Q: The target is a winged helix DNA-binding domain-containing protein: MPELPELNPVIHGKLRLALLSLLSGVDEAEFTWLRSRTGSTDGNLGAQLMKLEEAGYVTVEKRFVQRKPQTLYRMTEAGRAALTEYVQALKQLLGGAIVS

The starting nanobody, numbered sequentially along its chain, is: QVKLEESGGGLVQAGGSLRLSCAASGSTDSIHVMGWFRQAPGKEREFVADIRWSDDSTYYADSVKGRFTIYRDNYKNTVYLQMNSLKPEDTAVYYCNAILLPLYDYYWGQGTQVTVSS

Predicted structure:
Amino acid sequence: MPELPELNPVIHGKLRLALLSLLSGVDEAEFTWLRSRTGSTDGNLGAQLMKLEEAGYVTVEKRFVQRKPQTLYRMTEAGRAALTEYVQALKQLLGGAIVS
Amino acid sequence: QVKLEESGGGLVQAGGSLRLSCAASGSTDSIHVMGWFRQAPGKEREFVADIRWSDDSTYYADSVKGRFTIYRDNYKNTVYLQMNSLKPEDTAVYYCNAILLPLYDYYWGQGTQVTVSS
Repeated sequence: MPELPELNPVIHGKLRLALLSLLSGVDEAEFTWLRSRTGSTDGNLGAQLMKLEEAGYVTVEKRFVQRKPQTLYRMTEAGRAALTEYVQALKQLLGGAIVS
Repeated sequence: QVKLEESGGGLVQAGGSLRLSCAASGSTDSIHVMGWFRQAPGKEREFVADIRWSDDSTYYADSVKGRFTIYRDNYKNTVYLQMNSLKPEDTAVYYCNAILLPLYDYYWGQGTQVTVSS
């Protein structure tokens, strides 16, 4: 009996999927921009971004430019590939019934 | 640049109450948010509640709304989590978390065990 496709558990989270989707559409994003777009709390957002960083799907750069602080997130090539694979697995799980 | 020390965990019967405390020391002037996460065996660490230092705004996970209350002591750099109407599913290690400005650096405590018996 064929098994159902597995969904990447790092990506198959409500906020983590949203974060990867947002990051896929920009070169980089500030922490505060991601917070506003997701409507998340600072604590939960930070914890979820850390999980994505630990998985190698995002990177974070924390710096001062002209004494102004910046905390910037970017999707990695591995993150983009994992998101693509996740979407393909989701399509297969749904059997095409929702995607016309 | 901060150290977080949790206390107040323990064993309690379902329906009971506990209060967790987390004291911050070190570079505490930079604290933006303090709060709590929890992790049950075999599960991901999940958000419970946090409080913003600037205006005391609070946020709760849906699973604890109405039962848990987060608050802080303005003079002690300490956050509290009052946990009422405890259920066996609240059993977890509870971790204190702090977020510091200006770079949103995250700090974690060592965790304190809460066990709710049925």

A: All structures and changes in binding described here are predictions, not measurements.

Q: The first mutant is Leu103Phe + Tyr106Leu, in the binder's CDR3. Leu103 lies against target Lys62, Phe64 and Pro69. Tyr106 touches target Gly46 and Met50 and hydrogen-bonds to the backbone of Asp42 and Gly46. What happens?

A: Computed binding goes up sharply, making this the running best. Phe103 keeps leucine's contacts, including a backbone hydrogen bond to target Thr71, and adds Arg63 and Gln70. Leu106 gives up the tyrosine's hydrogen bonds and sits against target Ala47 and Met50. Better nonpolar packing may explain the gain, though neither edit can be credited alone.

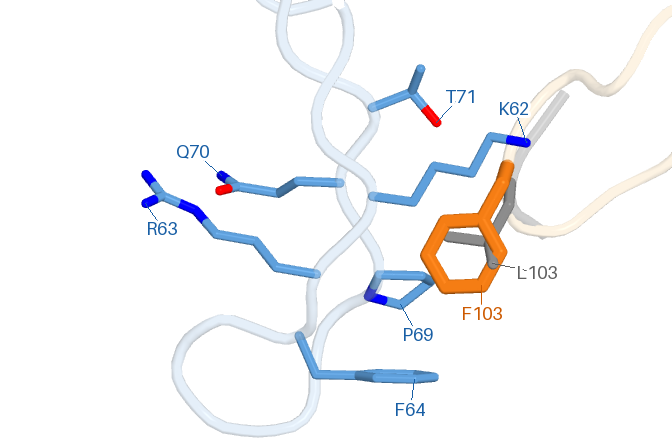
Leu103Phe, with the old side chain gray, the new one orange, and target Lys62, Arg63, Phe64, Pro69, Gln70 and Thr71 blue. Dashes in these pictures mark polar contacts in a single prediction; the text follows the consensus of the predictions, so the two can differ.

Q: What about Asp50Asn + Phe103Tyr? Asp50, in CDR2, hydrogen-bonds to target Thr41 and the Gly43 backbone, while Phe103 covers the target's strands.

A: The pair is predicted to destabilize the complex greatly and is dropped. No reliable binding arrangement emerges, so the cause could be the lost charge, the added hydroxyl or both.

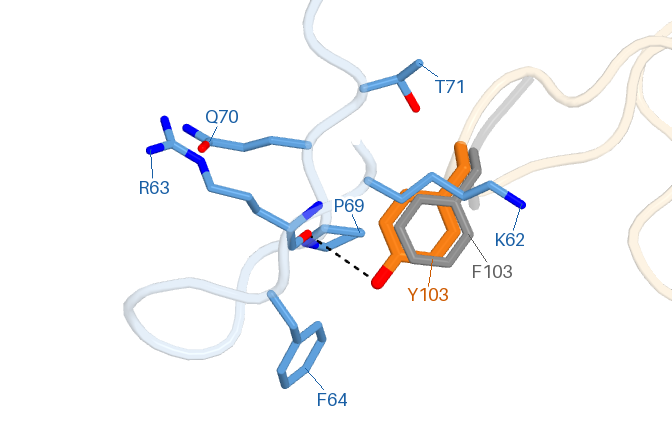
Phe103Tyr beside target Lys62, Phe64, Pro69 and Gln70.

Q: Pro102, in CDR3, rests on target Pro69. How does Pro102Ile fare?

A: Computed binding goes down steeply, so proline stays. Isoleucine still touches Pro69, but binder Asp50 loses its hydrogen bond to target Thr41. Proline's rigid ring may help hold the loop in shape.

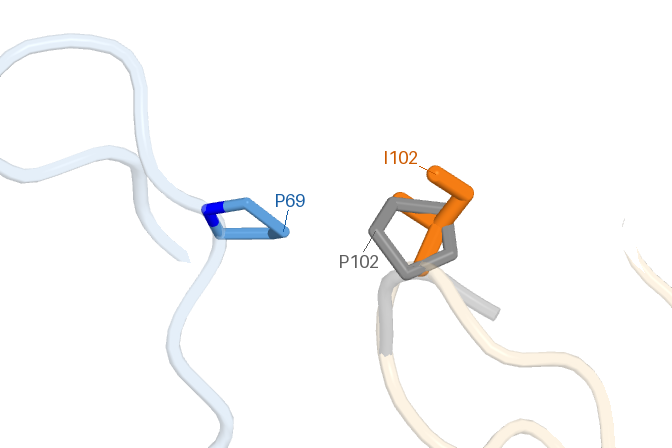
Pro102Ile next to target Pro69.

Q: Tyr104, also in CDR3, leans on Phe31 and Thr32 in a target helix. What does Tyr104Ser do?

A: It is computed to be highly unfavorable, and the binder cannot be placed with confidence. Serine is probably too small to replace the ring's packing. Tyrosine stays.

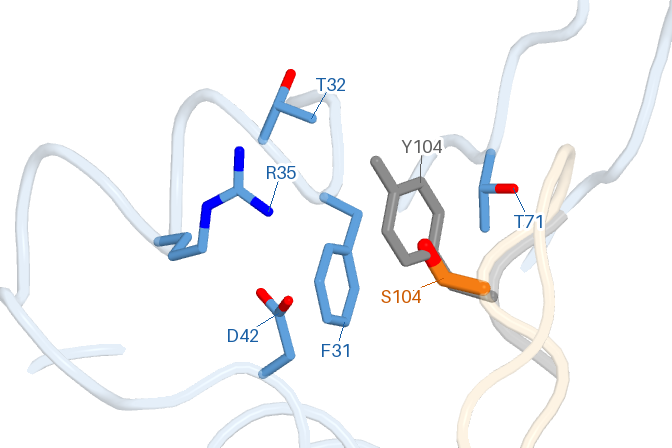
Tyr104Ser with target Phe31, Thr32, Arg35 and Asp42.

Q: And Tyr59Leu + Phe103Tyr? Tyr59, in CDR2, touches target Thr41, and Phe103 spans the strand surface around target Phe64 and Pro69.

A: Computed binding goes down, and neither edit is kept. Leu59 still meets Thr41, but Tyr103 loses target Arg63 and Phe64, and binder Asp50 loses its bond to Thr41. The reduced contact may be responsible, though the edits' effects cannot be separated.

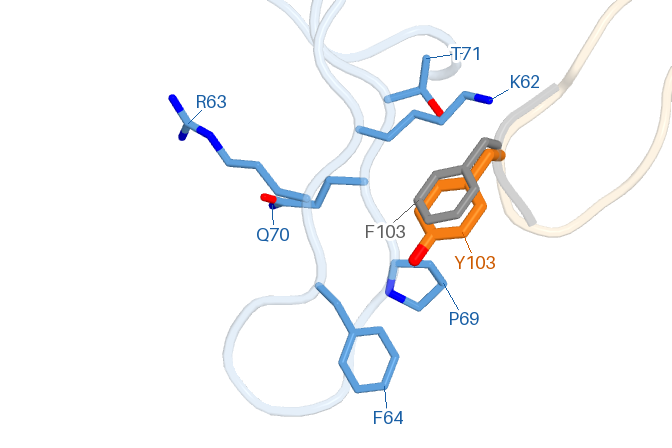
Phe103Tyr among target Lys62, Arg63, Phe64 and Pro69.

Q: Val33 in CDR1 touches target Asp42, and Asp105 in CDR3 forms a salt bridge with target Lys62. What comes of Val33Asn + Asp105Thr?

A: This mutant is predicted to destabilize the complex and is set aside. Asn33 only grazes target Asp42 and Gly43, while Thr105 offers Lys62 a hydrogen bond in place of the salt bridge. Looser packing and the lost charge pair could both contribute.

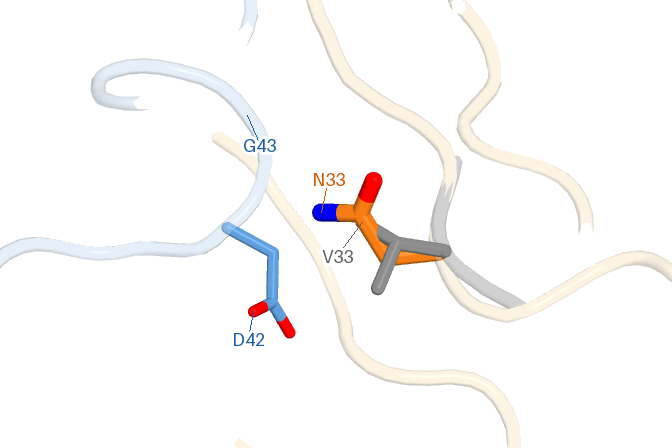
Val33Asn near target Asp42 and Gly43.

Q: Asp50Leu replaces the side chain that hydrogen-bonds to target Thr41 and Gly43. What is the result?

A: Computed binding goes down a long way, leaving the running best unchanged. There is no dependable model of the complex, but leucine's side chain cannot accept hydrogen bonds, which this spot seems to need.

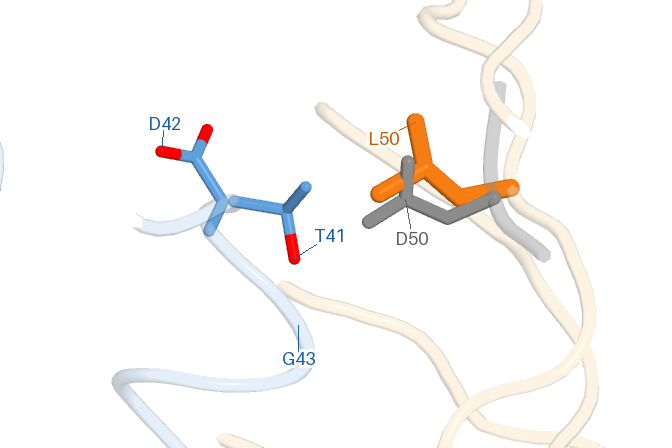
Asp50Leu with target Thr41, Asp42 and Gly43.

Q: His32, in CDR1, touches target Asp42 and hydrogen-bonds to it. How about His32Asp?

A: It is predicted to stabilize the complex and joins the running best. Asp32 loses that bond and puts a negative charge near Asp42, so its own contacts do not explain the gain. The benefit may be indirect: binder Asp50 now packs against target Thr41, and binder Tyr104 against Asp42.

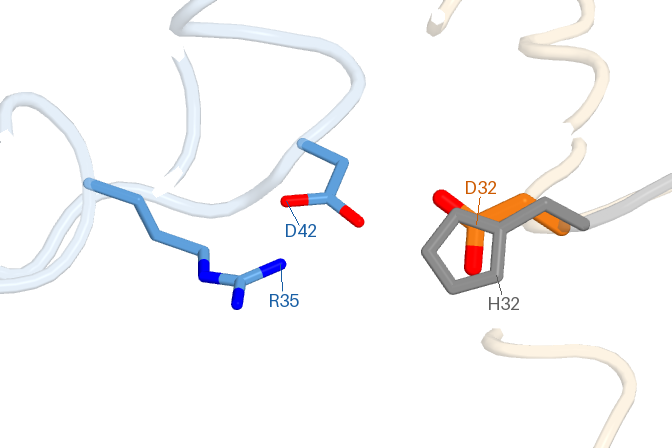
His32Asp near target Arg35 and Asp42.

Q: Ile99, in CDR3, sits against target Asp42 and Gly43. What follows from Ile99Lys?

A: The edit is computed to be very unfavorable and is discarded, with no clear binding geometry. Although lysine could in principle pair with Asp42, burying its charge in place of a branched hydrocarbon may cost too much.

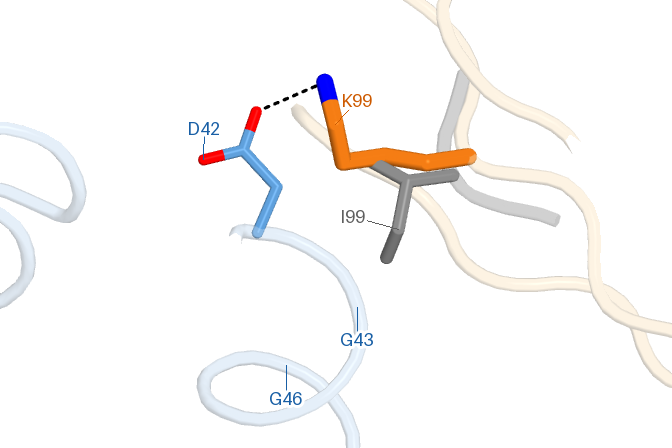
Ile99Lys beside target Asp42, Gly43 and Gly46.

Q: Binder Tyr104 now contacts target Phe31, Thr32 and Asp42. What does Tyr104Pro give?

A: Computed binding goes down heavily, and the binder's placement becomes uncertain. Proline removes the aromatic ring and restricts the backbone, either of which could hurt. It is not kept.

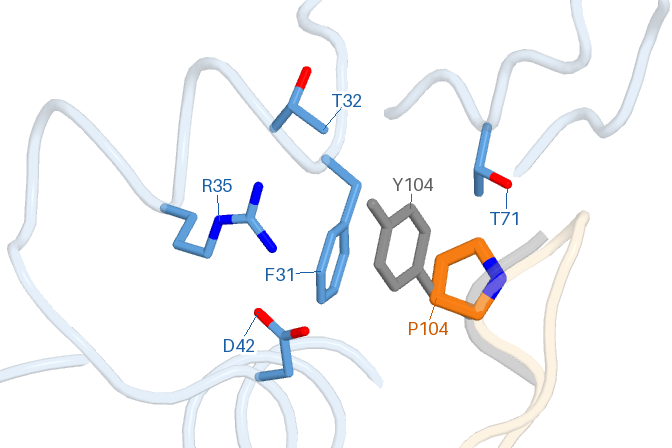
Tyr104Pro with target Phe31, Thr32 and Asp42.

Q: And Tyr104Val, at the same contact with target Phe31, Thr32 and Asp42?

A: Valine is predicted to destabilize the complex severely and is also dropped. No trustworthy arrangement appears, suggesting that a small hydrophobic side chain cannot stand in for the ring.

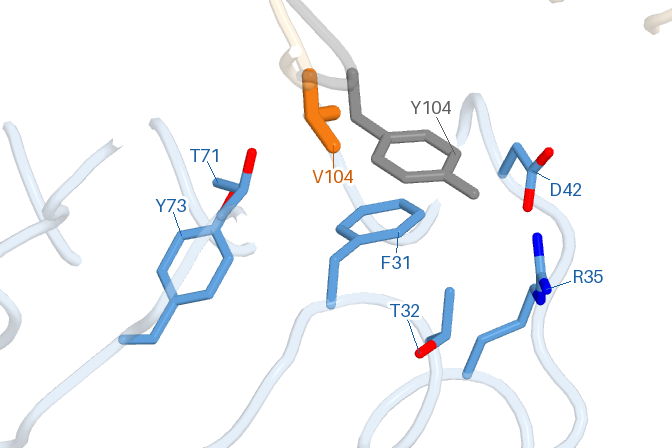
Tyr104Val among target Phe31, Thr32, Asp42 and Tyr73.

Q: Phe103Ile + Tyr104Asn changes both the ring on the target's strands and the ring on target Phe31 and Thr32. How does it do?

A: It is computed to be strongly unfavorable, so both rings stay. The new contacts cannot be read reliably. Losing two broad packing surfaces is a plausible cause, with each edit's share unknown.

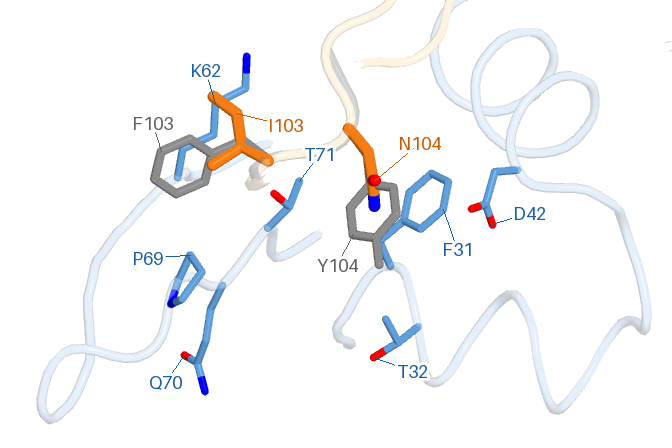
Phe103Ile + Tyr104Asn laid onto the earlier design's pose, with target Phe31, Thr32, Lys62 and Pro69.

Q: Tyr104Trp puts a larger ring where tyrosine meets target Phe31, Thr32 and Asp42. What happens?

A: Computed binding goes down sharply, with no convincing fit, and tyrosine remains. Being aromatic is apparently not enough. Tyrosine's particular shape or its hydroxyl may matter.

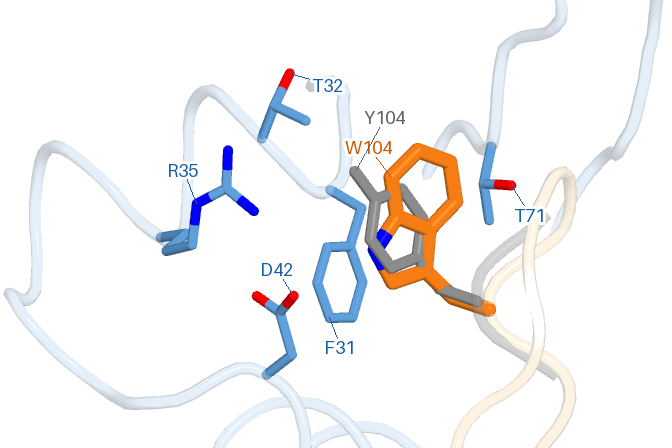
Tyr104Trp overlaid on the earlier design's pose, with target Phe31, Thr32 and Asp42.

Q: Asn97, at the start of CDR3, only brushes target Gly43. What about Asn97Tyr?

A: It is computed to be unfavorable and is not carried forward. Tyr97 packs against Gly43, and binder Arg52 gains a salt bridge to target Asp42. However, binder Phe47 loses target Asn44, and binder Asp50 loses target Thr41. The added bulk seems to displace useful contacts nearby.

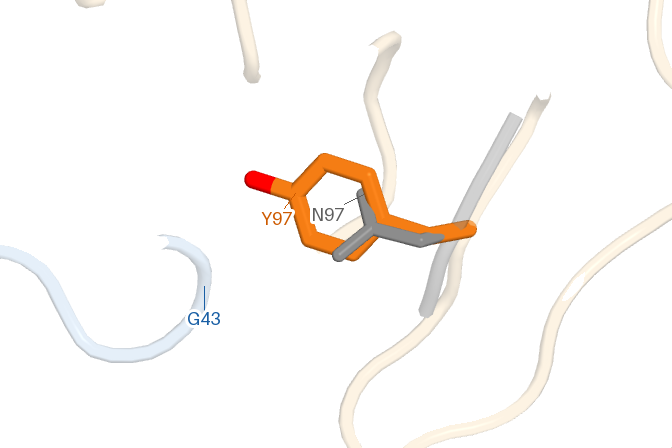
Asn97Tyr next to target Gly43.

Q: Tyr104Ala leaves a methyl group in place of the ring touching target Phe31, Thr32 and Asp42. What is predicted?

A: It is predicted to destabilize the complex greatly, so the running best stands. The binder has no well-defined position, which again suggests that the tyrosine is an anchor.

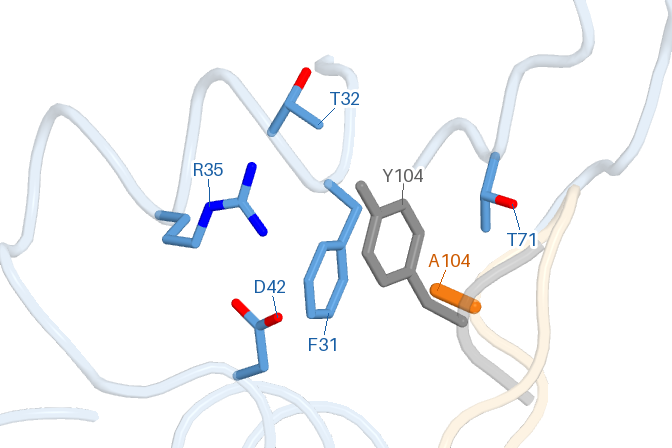
Tyr104Ala with target Phe31, Thr32, Arg35 and Asp42.

Q: Binder Asp50 currently touches target Thr41 and hydrogen-bonds to it. How does Asp50Glu compare?

A: Computed binding goes up, and this mutant becomes the running best. Glu50 keeps both interactions and also hydrogen-bonds to the backbone of target Asp42 and Gly43. Those residues begin a helix, where exposed backbone NH groups suit a carboxylate. The extra methylene probably brings it within better reach.

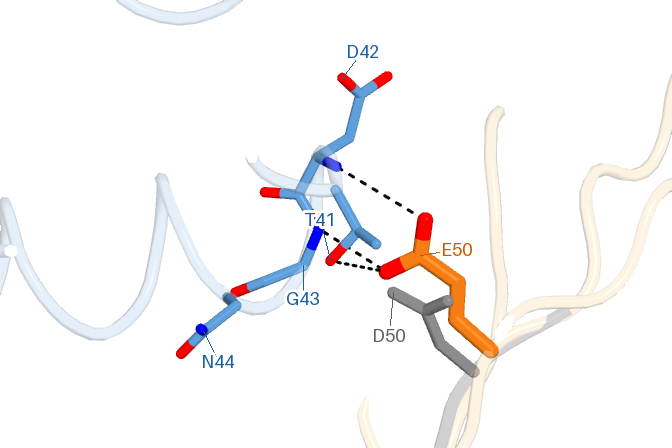
Asp50Glu beside target Thr41, Asp42, Gly43 and Asn44.

Q: Binder Tyr59 still rests on target Thr41. What does Tyr59Leu do by itself?

A: The edit is computed to be highly unfavorable and is dropped. Leu59 keeps that contact, while binder Arg52 pairs with target Asp42 but also nears the like charge of target Arg35. These contacts do not clearly explain so large a loss.

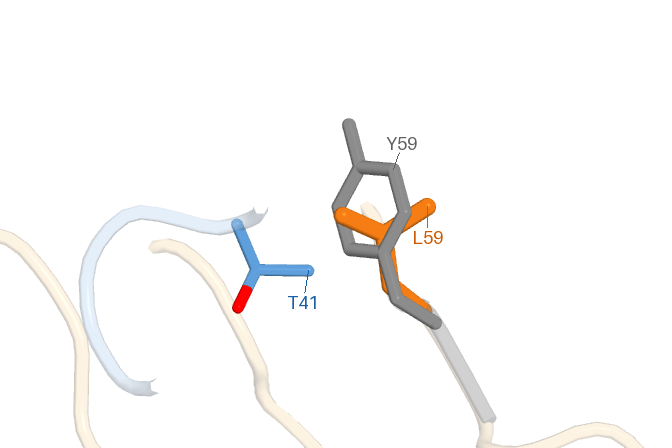
Tyr59Leu next to target Thr41.

Q: And Phe103Ile + Tyr104His? Phe103 covers target Lys62, Arg63, Phe64, Pro69 and Gln70, while Tyr104 meets target Phe31 and Thr32.

A: Computed binding goes down steeply, and neither edit is kept. Ile103 loses Arg63 and Phe64, and His104 loses Thr32. Binder Glu50 also loses its hydrogen bond to target Thr41. The smaller side chains probably cover too little surface and let the interface shift.

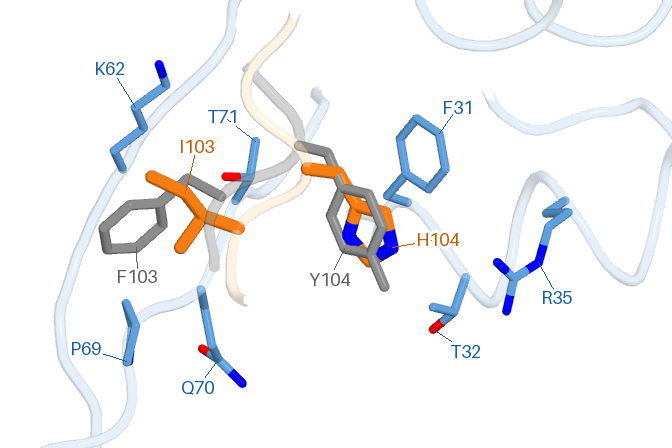
Phe103Ile + Tyr104His among target Phe31, Thr32, Lys62 and Pro69.

Q: Binder Asp105 forms the salt bridge with target Lys62. What does Asp105Trp bring?

A: It is predicted to destabilize the complex strongly, so aspartate stays. Tryptophan lies against Lys62 without pairing with its charge. Binder Ile99 also loses target Asp42, and binder Leu106 loses target Ala47. Bulk appears to be a poor substitute for the salt bridge.

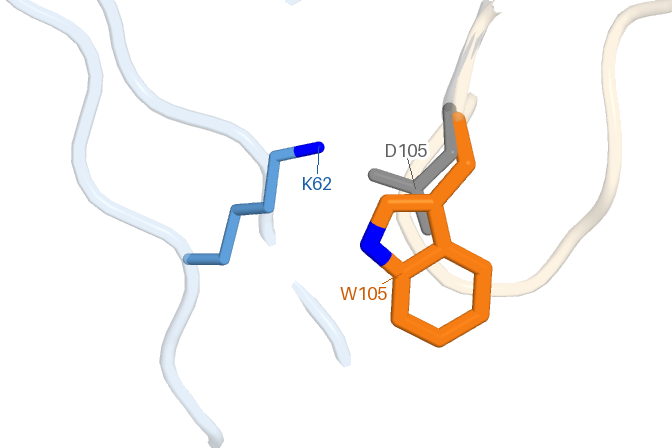
Asp105Trp beside target Lys62.

Q: Which design is best overall?

A: The one carrying His32Asp + Asp50Glu + Leu103Phe + Tyr106Leu. Its computed binding is far above that of the starting nanobody, and its interface is predicted with confidence.

Its sequence is: QVKLEESGGGLVQAGGSLRLSCAASGSTDSIDVMGWFRQAPGKEREFVAEIRWSDDSTYYADSVKGRFTIYRDNYKNTVYLQMNSLKPEDTAVYYCNAILLPFYDLYWGQGTQVTVSS

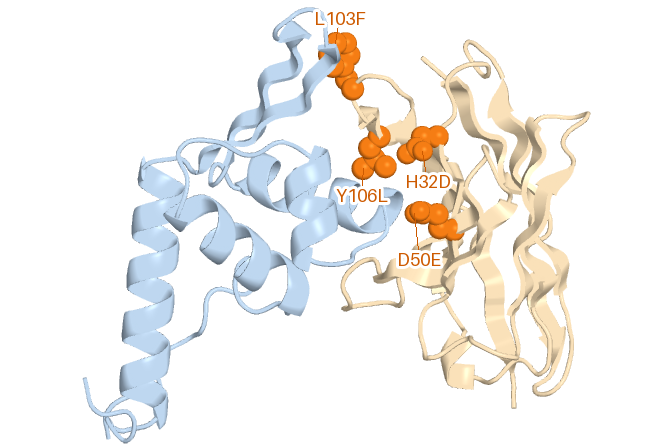
The whole final complex, with the target pale blue, the binder pale orange and the side chains that differ from the start as orange spheres.

Q: What does this target want from a binder?

A: In CDR3, the predictions favor Phe103 across the target's strands, Tyr104 against target Phe31 and Thr32, and Asp105 paired with target Lys62. Around these they favor nonpolar Ile99, rigid Pro102, and Leu106 on target Ala47 and Met50, although that leucine is only assessed together with Phe103.

In CDR2, they favor an acid at position 50, preferably glutamate, to reach target Thr41 and the backbone of Asp42 and Gly43, with Tyr59 alongside. In CDR1, aspartate is preferred to histidine at 32, for reasons that remain unclear.

They argue against replacing binder Tyr104, even with another aromatic, removing the negative charge at 50 or 105, putting lysine at 99, or adding a bulky ring at 97.